Designing a nanobody against the flagellar protein FliT

The binder covers a mostly helical surface of FliT, where hydrophobic side chains lie among polar and acidic ones and a short loop adjoins the helices. This FliT comes from a hydrothermal vent metagenome. All structures and effects on binding described here are computer predictions, not laboratory measurements.

Target sequence: MNAMARETQWQNIMQMTEQLRELSTQEDWQKMNEVSTQRQIKLEHFFASSVAESEVELVAEGIQKILHSDQILMQISQKQKQQISSEVQKISSGRQAVKAYGQFKNA

Starting nanobody: QVQLQESGGGLVQAGGSLRLSCAASGYTVSDLLNGWYRQAPGKEREFVAAILSNGQTLYADSVKGRFTISRDNAKNTVYLQMNSLKPEDTAVYYCAALDLRAPGGAYWGQGTQVTVSS

Modelled complex:
């Protein structure tokens, strides 16, 4: 796989990372789980090959952005889990949000 | 549950050396992308070094030739050897891990302070 194709693969991963942030503000947890799963598949494929010297700066910057973004998503998910747990104790509905959070956190 | 614990920070004179450790529990370090990041007062957190699951190492230009990241699978620990330290290296250093095979698998340690005096 050549450097041009790999740069495009990396850019797609970074676009998915941005999409996850947008989805979290829309509270679309089901779509977030789907996008997150697809991004992890693409990350696994990308790192199955060595990072070329010409790719190091791009990849290193991207890893930092992924870690930062996913930390924010984890904080948002914890806040939503706490709020959902309180509502479930009072009202016996809303299980889809808890299920999506559980899948995201346990992955 | 995954936990990362940094150690080895401290005060050191310019030109000196330190070795940071990141002990992991709840996962095997060889299965993850592991890295070190740092944050100086008033600045954004920045990349320092990473070691990929296949053993490949990556470095920020500002630390190439001075810092070495390594992994000891028997101790489930990732290290950052920092040589020829400069005052500009002063920061809180964080270890991080990314599980490439699981959604939401980003983990951070609590950080360790490194202070380099002139």
């Amino acid at each position: 796989m050549n450097a041009m194709a790999r740069e495009t693969q990396w850019q797609n991963i970074m676009q998915m990372t941005e999409q996850l942030r947008e989805l979290s503000t829309q509270e679309d947890w089901q779509k977030m789980n789907e996008v997150s799963t697809q991004r992890q598949i693409k990350l696994e494929h990308f790192f199955a090959s060595s990072v070329a010297e010409s790719e190091v700066e791009l990849v290193a910057e991207g890893i930092q952005k992924i870690l930062h973004s996913d930390q924010i998503l984890m904080q948002i998910s914890q806040k939503q889990k706490q709020q959902i747990s309180s509502e479930v104790q009072k009202i016996s509905s809303g299980r889809q949000a808890v299920k999506a959070y559980g899948q995201f956190k346990n992955a | 549950q995954v936990q990362l614990q940094e150690s080895g920070g401290g005060l050191v004179q310019a030109g000196g050396s330190l070795r940071l450790s990141c002990a992991a529990s709840g996962y095997t370090v060889s299965d993850l992308l592991n890295g070190w990041y740092r944050q100086a007062p008033g600045k954004e957190r920045e990349f320092v070094a990473a070691i990929l699951s296949n053993g490949q190492t990556l470095y920020a230009d500002s630390v190439k030739g001075r810092f070495t990241i390594s992994r000891d699978n028997a101790k489930n620990t990732v290290y950052l050897q920092m040589n020829s330290l400069k005052p500009e290296d002063t920061a809180v250093y964080y270890c991080a891990a990314l599980d490439l095979r699981a959604p939401g698998g980003a983990y951070w340690g609590q950080g360790t302070q490194v202070t380099v005096s002139s």

Residues are numbered sequentially along each chain, not by an antibody scheme. Target residues are always marked as such; all others belong to the binder, whose binding loops are CDR1, CDR2 and CDR3. Each design is built on, and compared with, the best design so far, initially the starting nanobody.

Q: What happens with L33M in CDR1 and A96T, L100Q and G104Y in CDR3?

A: The result is a predicted gain, and all four edits are carried forward. G104 only grazes the surface, whereas Y104 lies against target M32, S36, D70, L73 and M74. Position 100 trades packing on target L43 and F47 for a backbone hydrogen bond to target Q40. M33 still meets target F47 and I63, and T96 target L67. The ring's added coverage may help, but no edit is isolated.

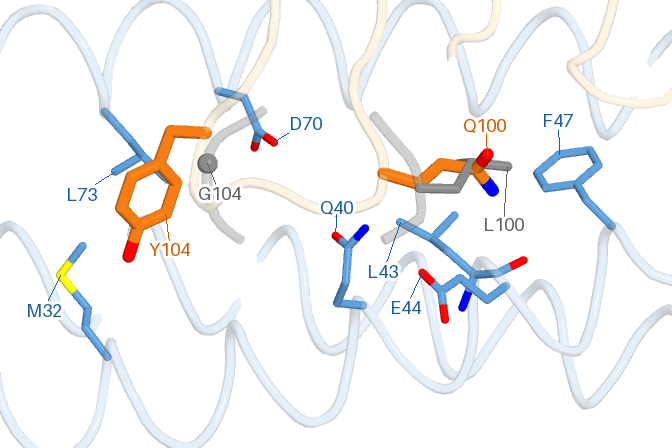
G104Y and L100Q near target M32, Q40, F47 and L73, with old side chains gray, new ones orange and target residues blue. The close-ups each come from a single predicted structure, whose polar contacts are dashed; the text counts only contacts that most of the models share.

Q: How do A102G and Y104T, both in CDR3, fare?

A: The predicted effect is negative, so both are dropped. T104 keeps target L73 and M74 but no longer reaches target M32, S36 or D70. G102 gives up a faint contact with target Q40 and may loosen the loop.

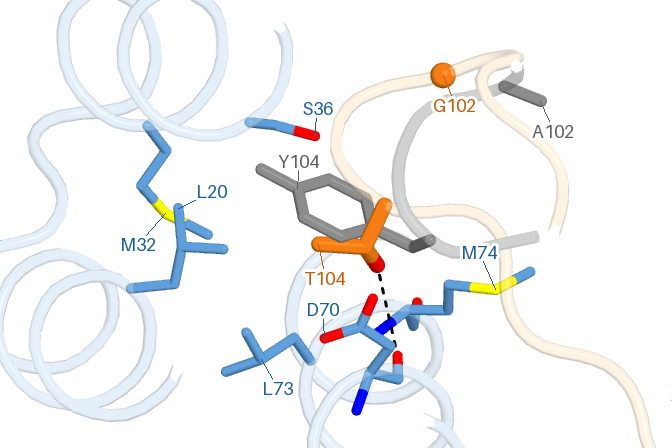
Y104T and A102G beside target M32, S36, L73 and M74.

Q: What about L98F and G105H in CDR3?

A: Predicted binding is about the same, and neither is kept. F98 adds target L43 to the leucine's partners, target I66 and L67, while H105 loses glycine's slight touch on target D70 and M74. P103 and Y104 pick up contacts too, so more contacts need not mean a better design.

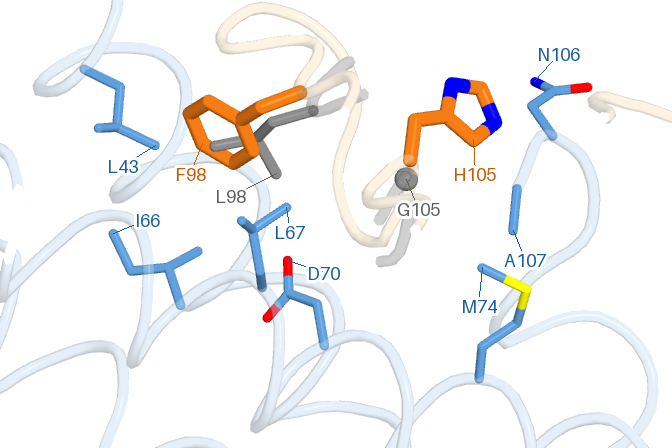
L98F and G105H with target L43, I66, L67 and D70.

Q: What follows from Q100K and A106F in CDR3?

A: The pair is predicted to destabilize the complex and is discarded. K100 forms a salt bridge with target E44 in place of the backbone hydrogen bond to target Q40. A106 sits against target L67 and D70, but F106 merely brushes target M74, suggesting that a ring does not fit there.

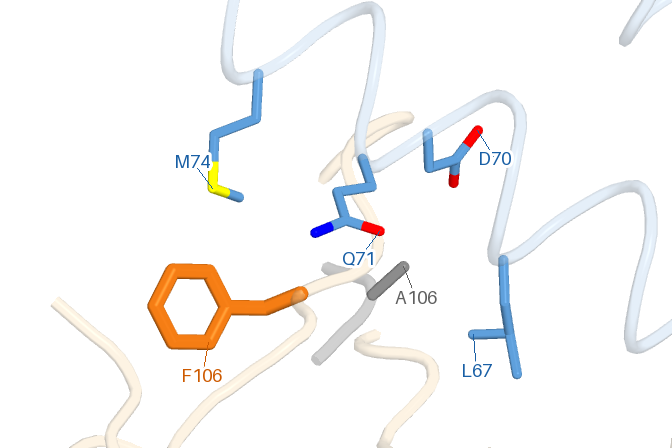
A106F near target L67, D70, Q71 and M74.

Q: How does the design respond to L58Q in CDR2 with P103V, G105R and Y107W in CDR3?

A: It suffers a large predicted loss and is set aside. The model cannot place it reliably, so new contacts are unknown. Previously L58 rested on target V51 and V56, hydrophobic partners that probably suit glutamine poorly, and Y107 on target M74; P103 and G105 made only glancing contacts.

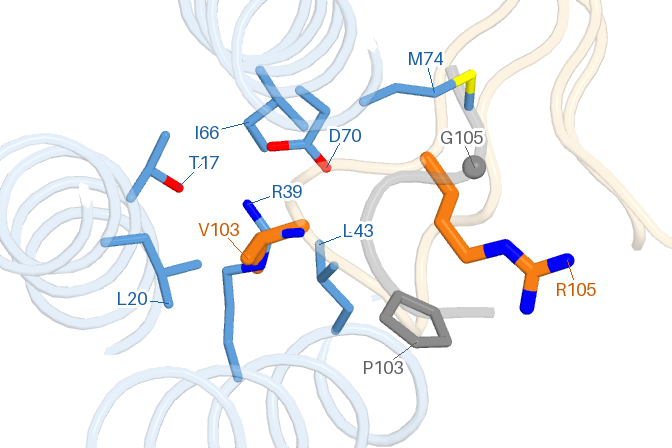
P103V and G105R, laid onto the earlier design's pose, near target R39, L43, D70 and M74.

Q: What do L32F in CDR1 and A102I in CDR3 do?

A: They are predicted to stabilize the complex, and both enter the best design so far. Position 32 has no lasting target contact before or after. Position 102 goes from grazing target Q40 to a backbone hydrogen bond with it. Nearby, Q100 now packs against target F47, and P103 against target S36 and Q40. Branched isoleucine may steady the loop, though F32 could contribute indirectly.

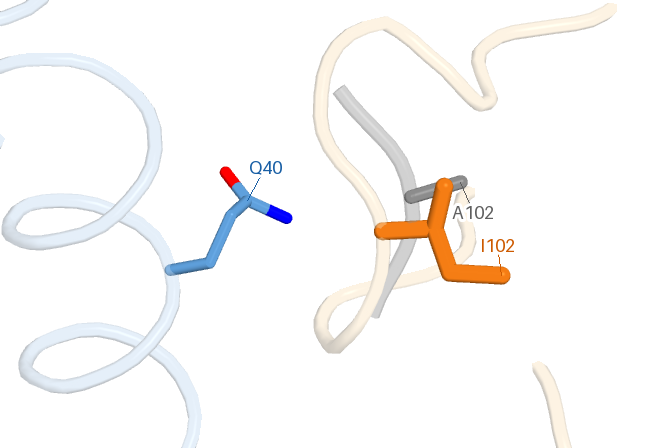
A102I beside target Q40.

Q: What is the effect of L58I in CDR2 with Y104G in CDR3?

A: The model sees essentially no change, so L58 and Y104 stay. I58 holds target V56 but not V51, which binder L52 picks up. G104 loses the ring's packing yet retains the backbone hydrogen bond to target D70. New contacts between N54 and target F47 may offset this and the lost hydrogen bonds to target Q40 and Q64. The tyrosine appears dispensable here.

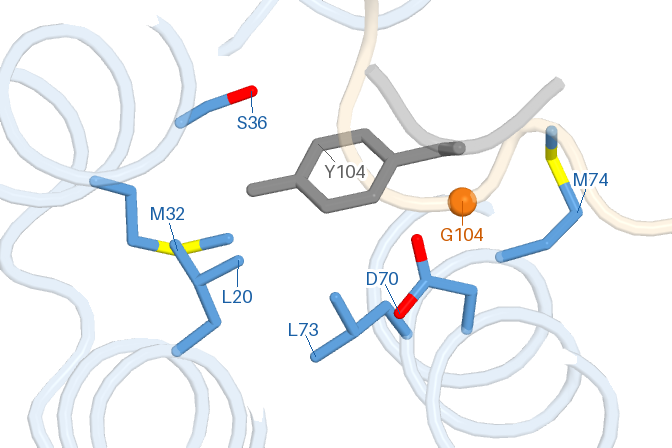
Y104G with target M32, S36, D70, L73 and M74.

Q: How about Q56L in CDR2 with T96A, I102G and P103F in CDR3?

A: This design is far less likely to bind, by the model, and is rejected without a dependable structure. The edits replace Q56, which hydrogen-bonds to the backbone of target V51, T96 on target L67, and both I102 and P103 at target Q40. Leucine's side chain cannot hydrogen-bond, and replacing proline may relax the loop, but neither explanation is tested alone.

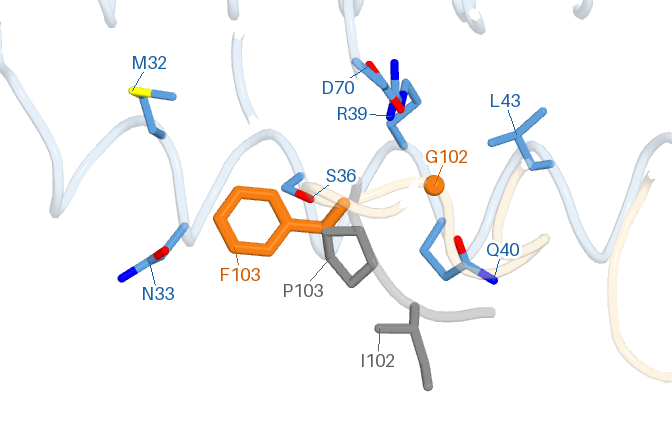
P103F and I102G near target S36, R39 and Q40.

Q: What comes of Q56T in CDR2 with D99L, P103S and Y104W in CDR3?

A: The predicted effect is strongly negative, and nothing is kept. With the binding arrangement uncertain, only the old contacts can be read: Q56 at target S50 and V51, D99 and P103 at target Q40, and Y104 around target L73. Threonine may be too short to stand in for Q56.

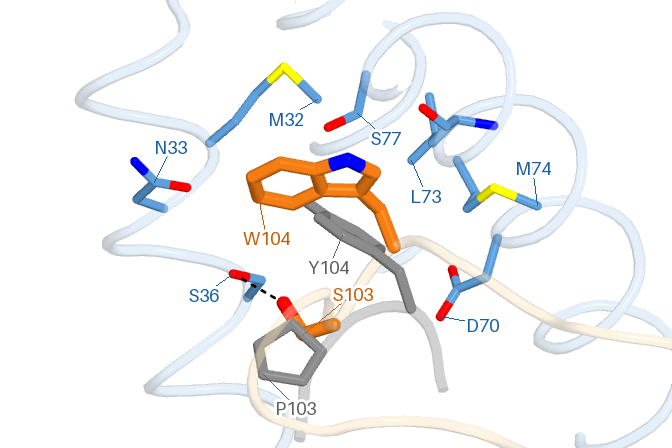
Y104W and P103S near target M32, S36, D70 and L73.

Q: What happens when CDR2 takes L52P and L58A?

A: A large predicted loss rules the pair out, and no trustworthy placement emerges. L52 had covered target F47, and L58 target V51 and V56. Alanine offers less hydrophobic surface and proline can distort the backbone, so either could undermine this side of the interface.

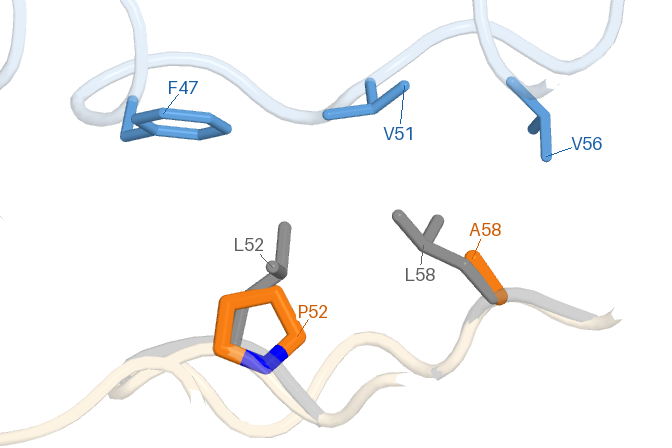
L58A and L52P, laid onto the earlier design's pose, with target F47, V51 and V56.

Q: How do N54Y in CDR2 and Q100A, Y104W and A106V in CDR3 perform?

A: They are predicted to destabilize the complex greatly and are dropped. Y54, replacing a marginal contact, packs and hydrogen-bonds at target A48. W104 extends to target L20, and V106 keeps target L67 and D70. However, the backbone hydrogen bonds from position 100 to target Q40 and from 104 to target D70 disappear, and A100 shifts from target F47 to L43. L98 and P103 also lose packing, and D61 nears the like-charged target E57. Extra bulk may displace CDR3.

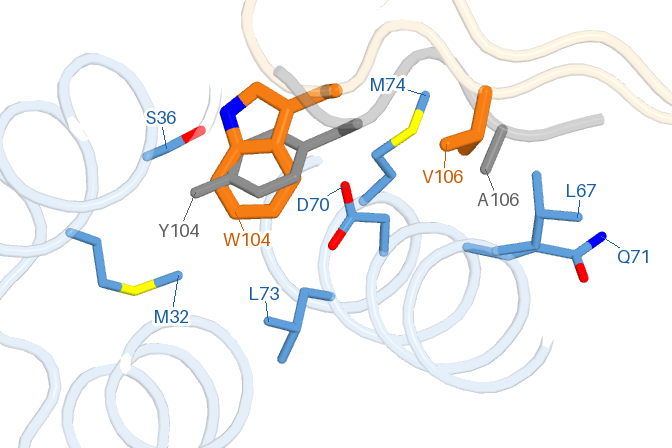
Y104W and A106V with target M32, L67, D70 and L73.

Q: What results from L58N in CDR2 with Q100I, Y104R and A106S in CDR3?

A: Binding becomes much less likely, by the model, which settles on no clear pose; the edits are discarded. Polar or charged groups replace L58 at target V51 and V56, Y104 at target M32, L73 and M74, and A106 at target L67, plausibly a poor match for those hydrophobic partners. Q100, at target Q40 and F47, changes too.

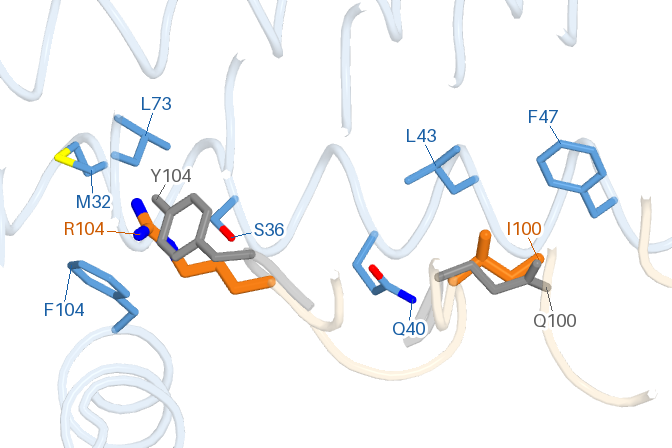
Y104R and Q100I near target M32, Q40, F47 and L73.

Q: What do Q100T and Y104H in CDR3 bring?

A: They bring a predicted loss and are not kept. T100 preserves the contacts with target Q40 and F47. H104 retains target L73 and M74 but loses target M32, S36 and D70, much as threonine did. Since glycine was tolerated at 104, lost packing alone is an incomplete explanation; the vanished backbone hydrogen bond may matter.

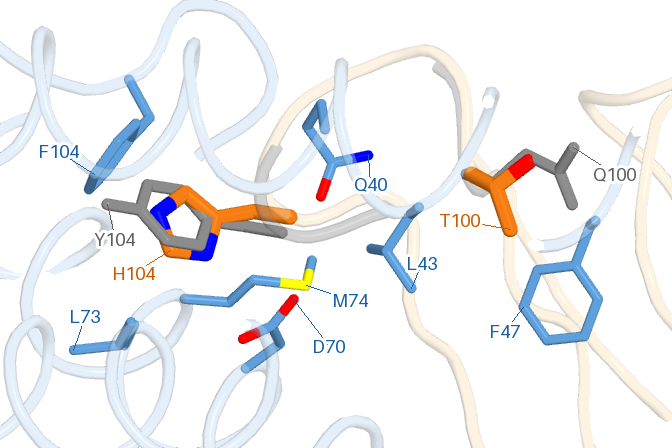
Y104H and Q100T with target Q40, F47, D70 and L73.

Q: How do S53V in CDR2 and D99E in CDR3 turn out?

A: The predicted effect is positive, and both join the best design so far. Position 53 stays clear of the target, and E99 keeps the backbone hydrogen bond to target Q40. Neighboring Q100 gains packing on target L43 and E44, although D61 approaches the like-charged target E53. The edited residues' own contacts do not explain the gain, which may reflect loop shape.

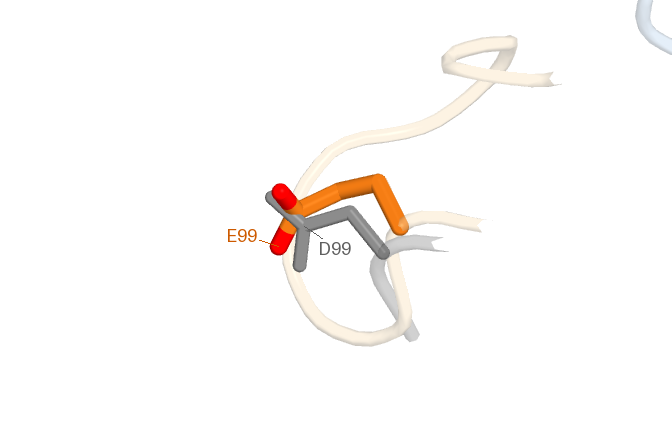
D99E, with no target residue close enough to be drawn.

Q: What about L52G in CDR2 with A97V, Q100N and R101P in CDR3?

A: The predicted loss is large, the pose is unresolved, and the edits are dropped. Glycine removes the side chain that covered target F47. Asparagine shortens Q100, which spanned target Q40, L43, E44 and F47, and proline replaces R101 beside the acidic target E44. A97 had scarcely reached target L67. The causes cannot be separated.

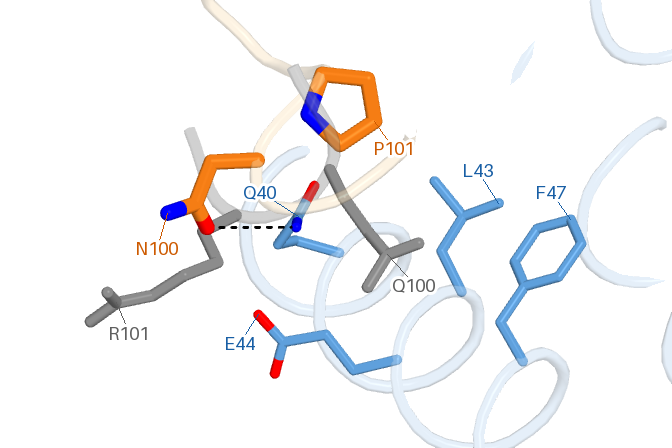
Q100N and R101P near target Q40, L43, E44 and F47.

Q: What happens with Q56E and L58P in CDR2?

A: The pair is predicted to destabilize the complex severely, leaving no credible pose, and is rejected. Glutamate lacks the amide that may supply Q56's hydrogen bond to the backbone of target V51. Proline could bend the strand where L58 meets target V51 and V56.

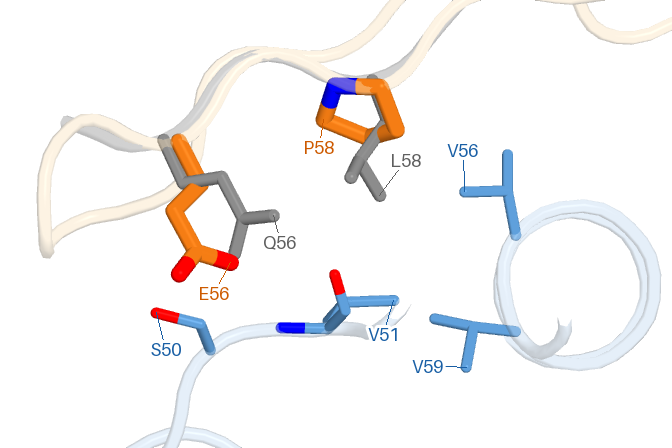
L58P and Q56E, laid onto the earlier design's pose, with target S50, V51 and V56.

Q: How does M33L in CDR1 fare with Q100L, I102A and Y104G in CDR3?

A: The prediction is roughly level, and these returns to starting residues are not adopted. L33 adds target I63 to target F47. L100 keeps target Q40 and F47 but loses target L43 and E44, while G104 gives up tyrosine's contacts. A102 packs on target Q40 and R101 gains a backbone hydrogen bond to it, perhaps compensating.

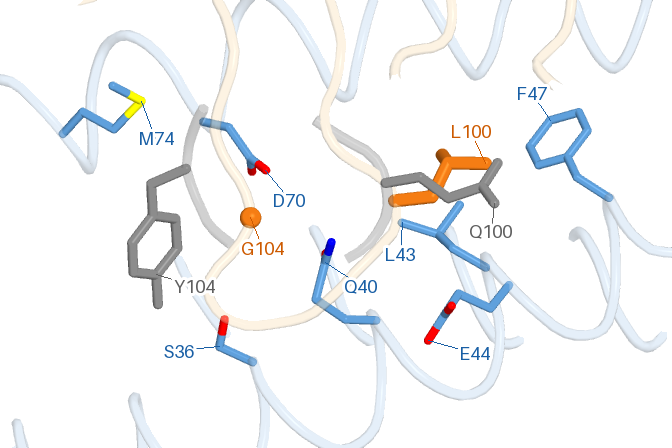
Q100L and Y104G with target S36, Q40, F47 and M74.

Q: What is the result of R101K, Y104V, A106L and Y107I in CDR3?

A: It is a large predicted loss with no reliable structure, so none is kept. R101 had lain against target E44, both tyrosines against target M74, and A106 against target L67, D70 and Q71. Lysine conserves the charge, so crowding at 106 or the loss of both rings is a plausible, unproven cause.

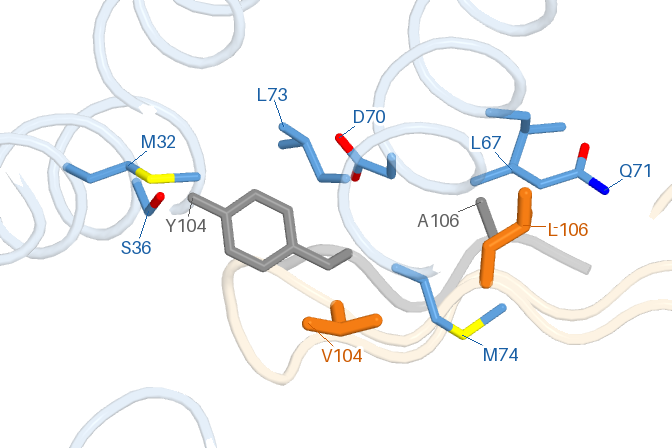
Y104V and A106L near target L67, D70, Q71 and M74.

The best design overall carries L32F, L33M, S53V, A96T, D99E, L100Q, A102I and G104Y. It is far more likely to bind than the start, by the model, and its predicted interface is confident.

Final sequence: QVQLQESGGGLVQAGGSLRLSCAASGYTVSDFMNGWYRQAPGKEREFVAAILVNGQTLYADSVKGRFTISRDNAKNTVYLQMNSLKPEDTAVYYCTALEQRIPYGAYWGQGTQVTVSS

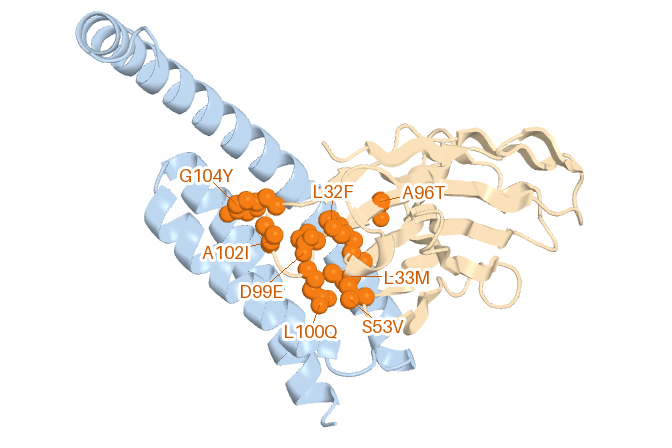
The final complex, with the target pale blue, the binder pale orange and side chains that differ from the start as orange spheres.

The predictions favor hydrophobic cover along this target: M33 and L52 on target F47, leucine or isoleucine at 58 on target V56, and L98 with framework Y37 and W108 around target L67. They also favor hydrogen bonds from Q56 to the backbone of target V51, from Y37 and R45 to target Q64, and, through backbone atoms, from positions 99 and 100 to target Q40 and from 104 to target D70.

In CDR3, the favored pattern is glutamine or leucine at 100, proline at 103 and a small alanine at 106. Tyrosine at 104 covers target M32, L73 and M74, though designs with glycine there can match it. Because edits always come in groups, these preferences are inferences. The predictions argue against shrinking L52, placing polar residues, alanine or proline at 58, replacing Q56 or P103, putting glycine at 102, and enlarging A106.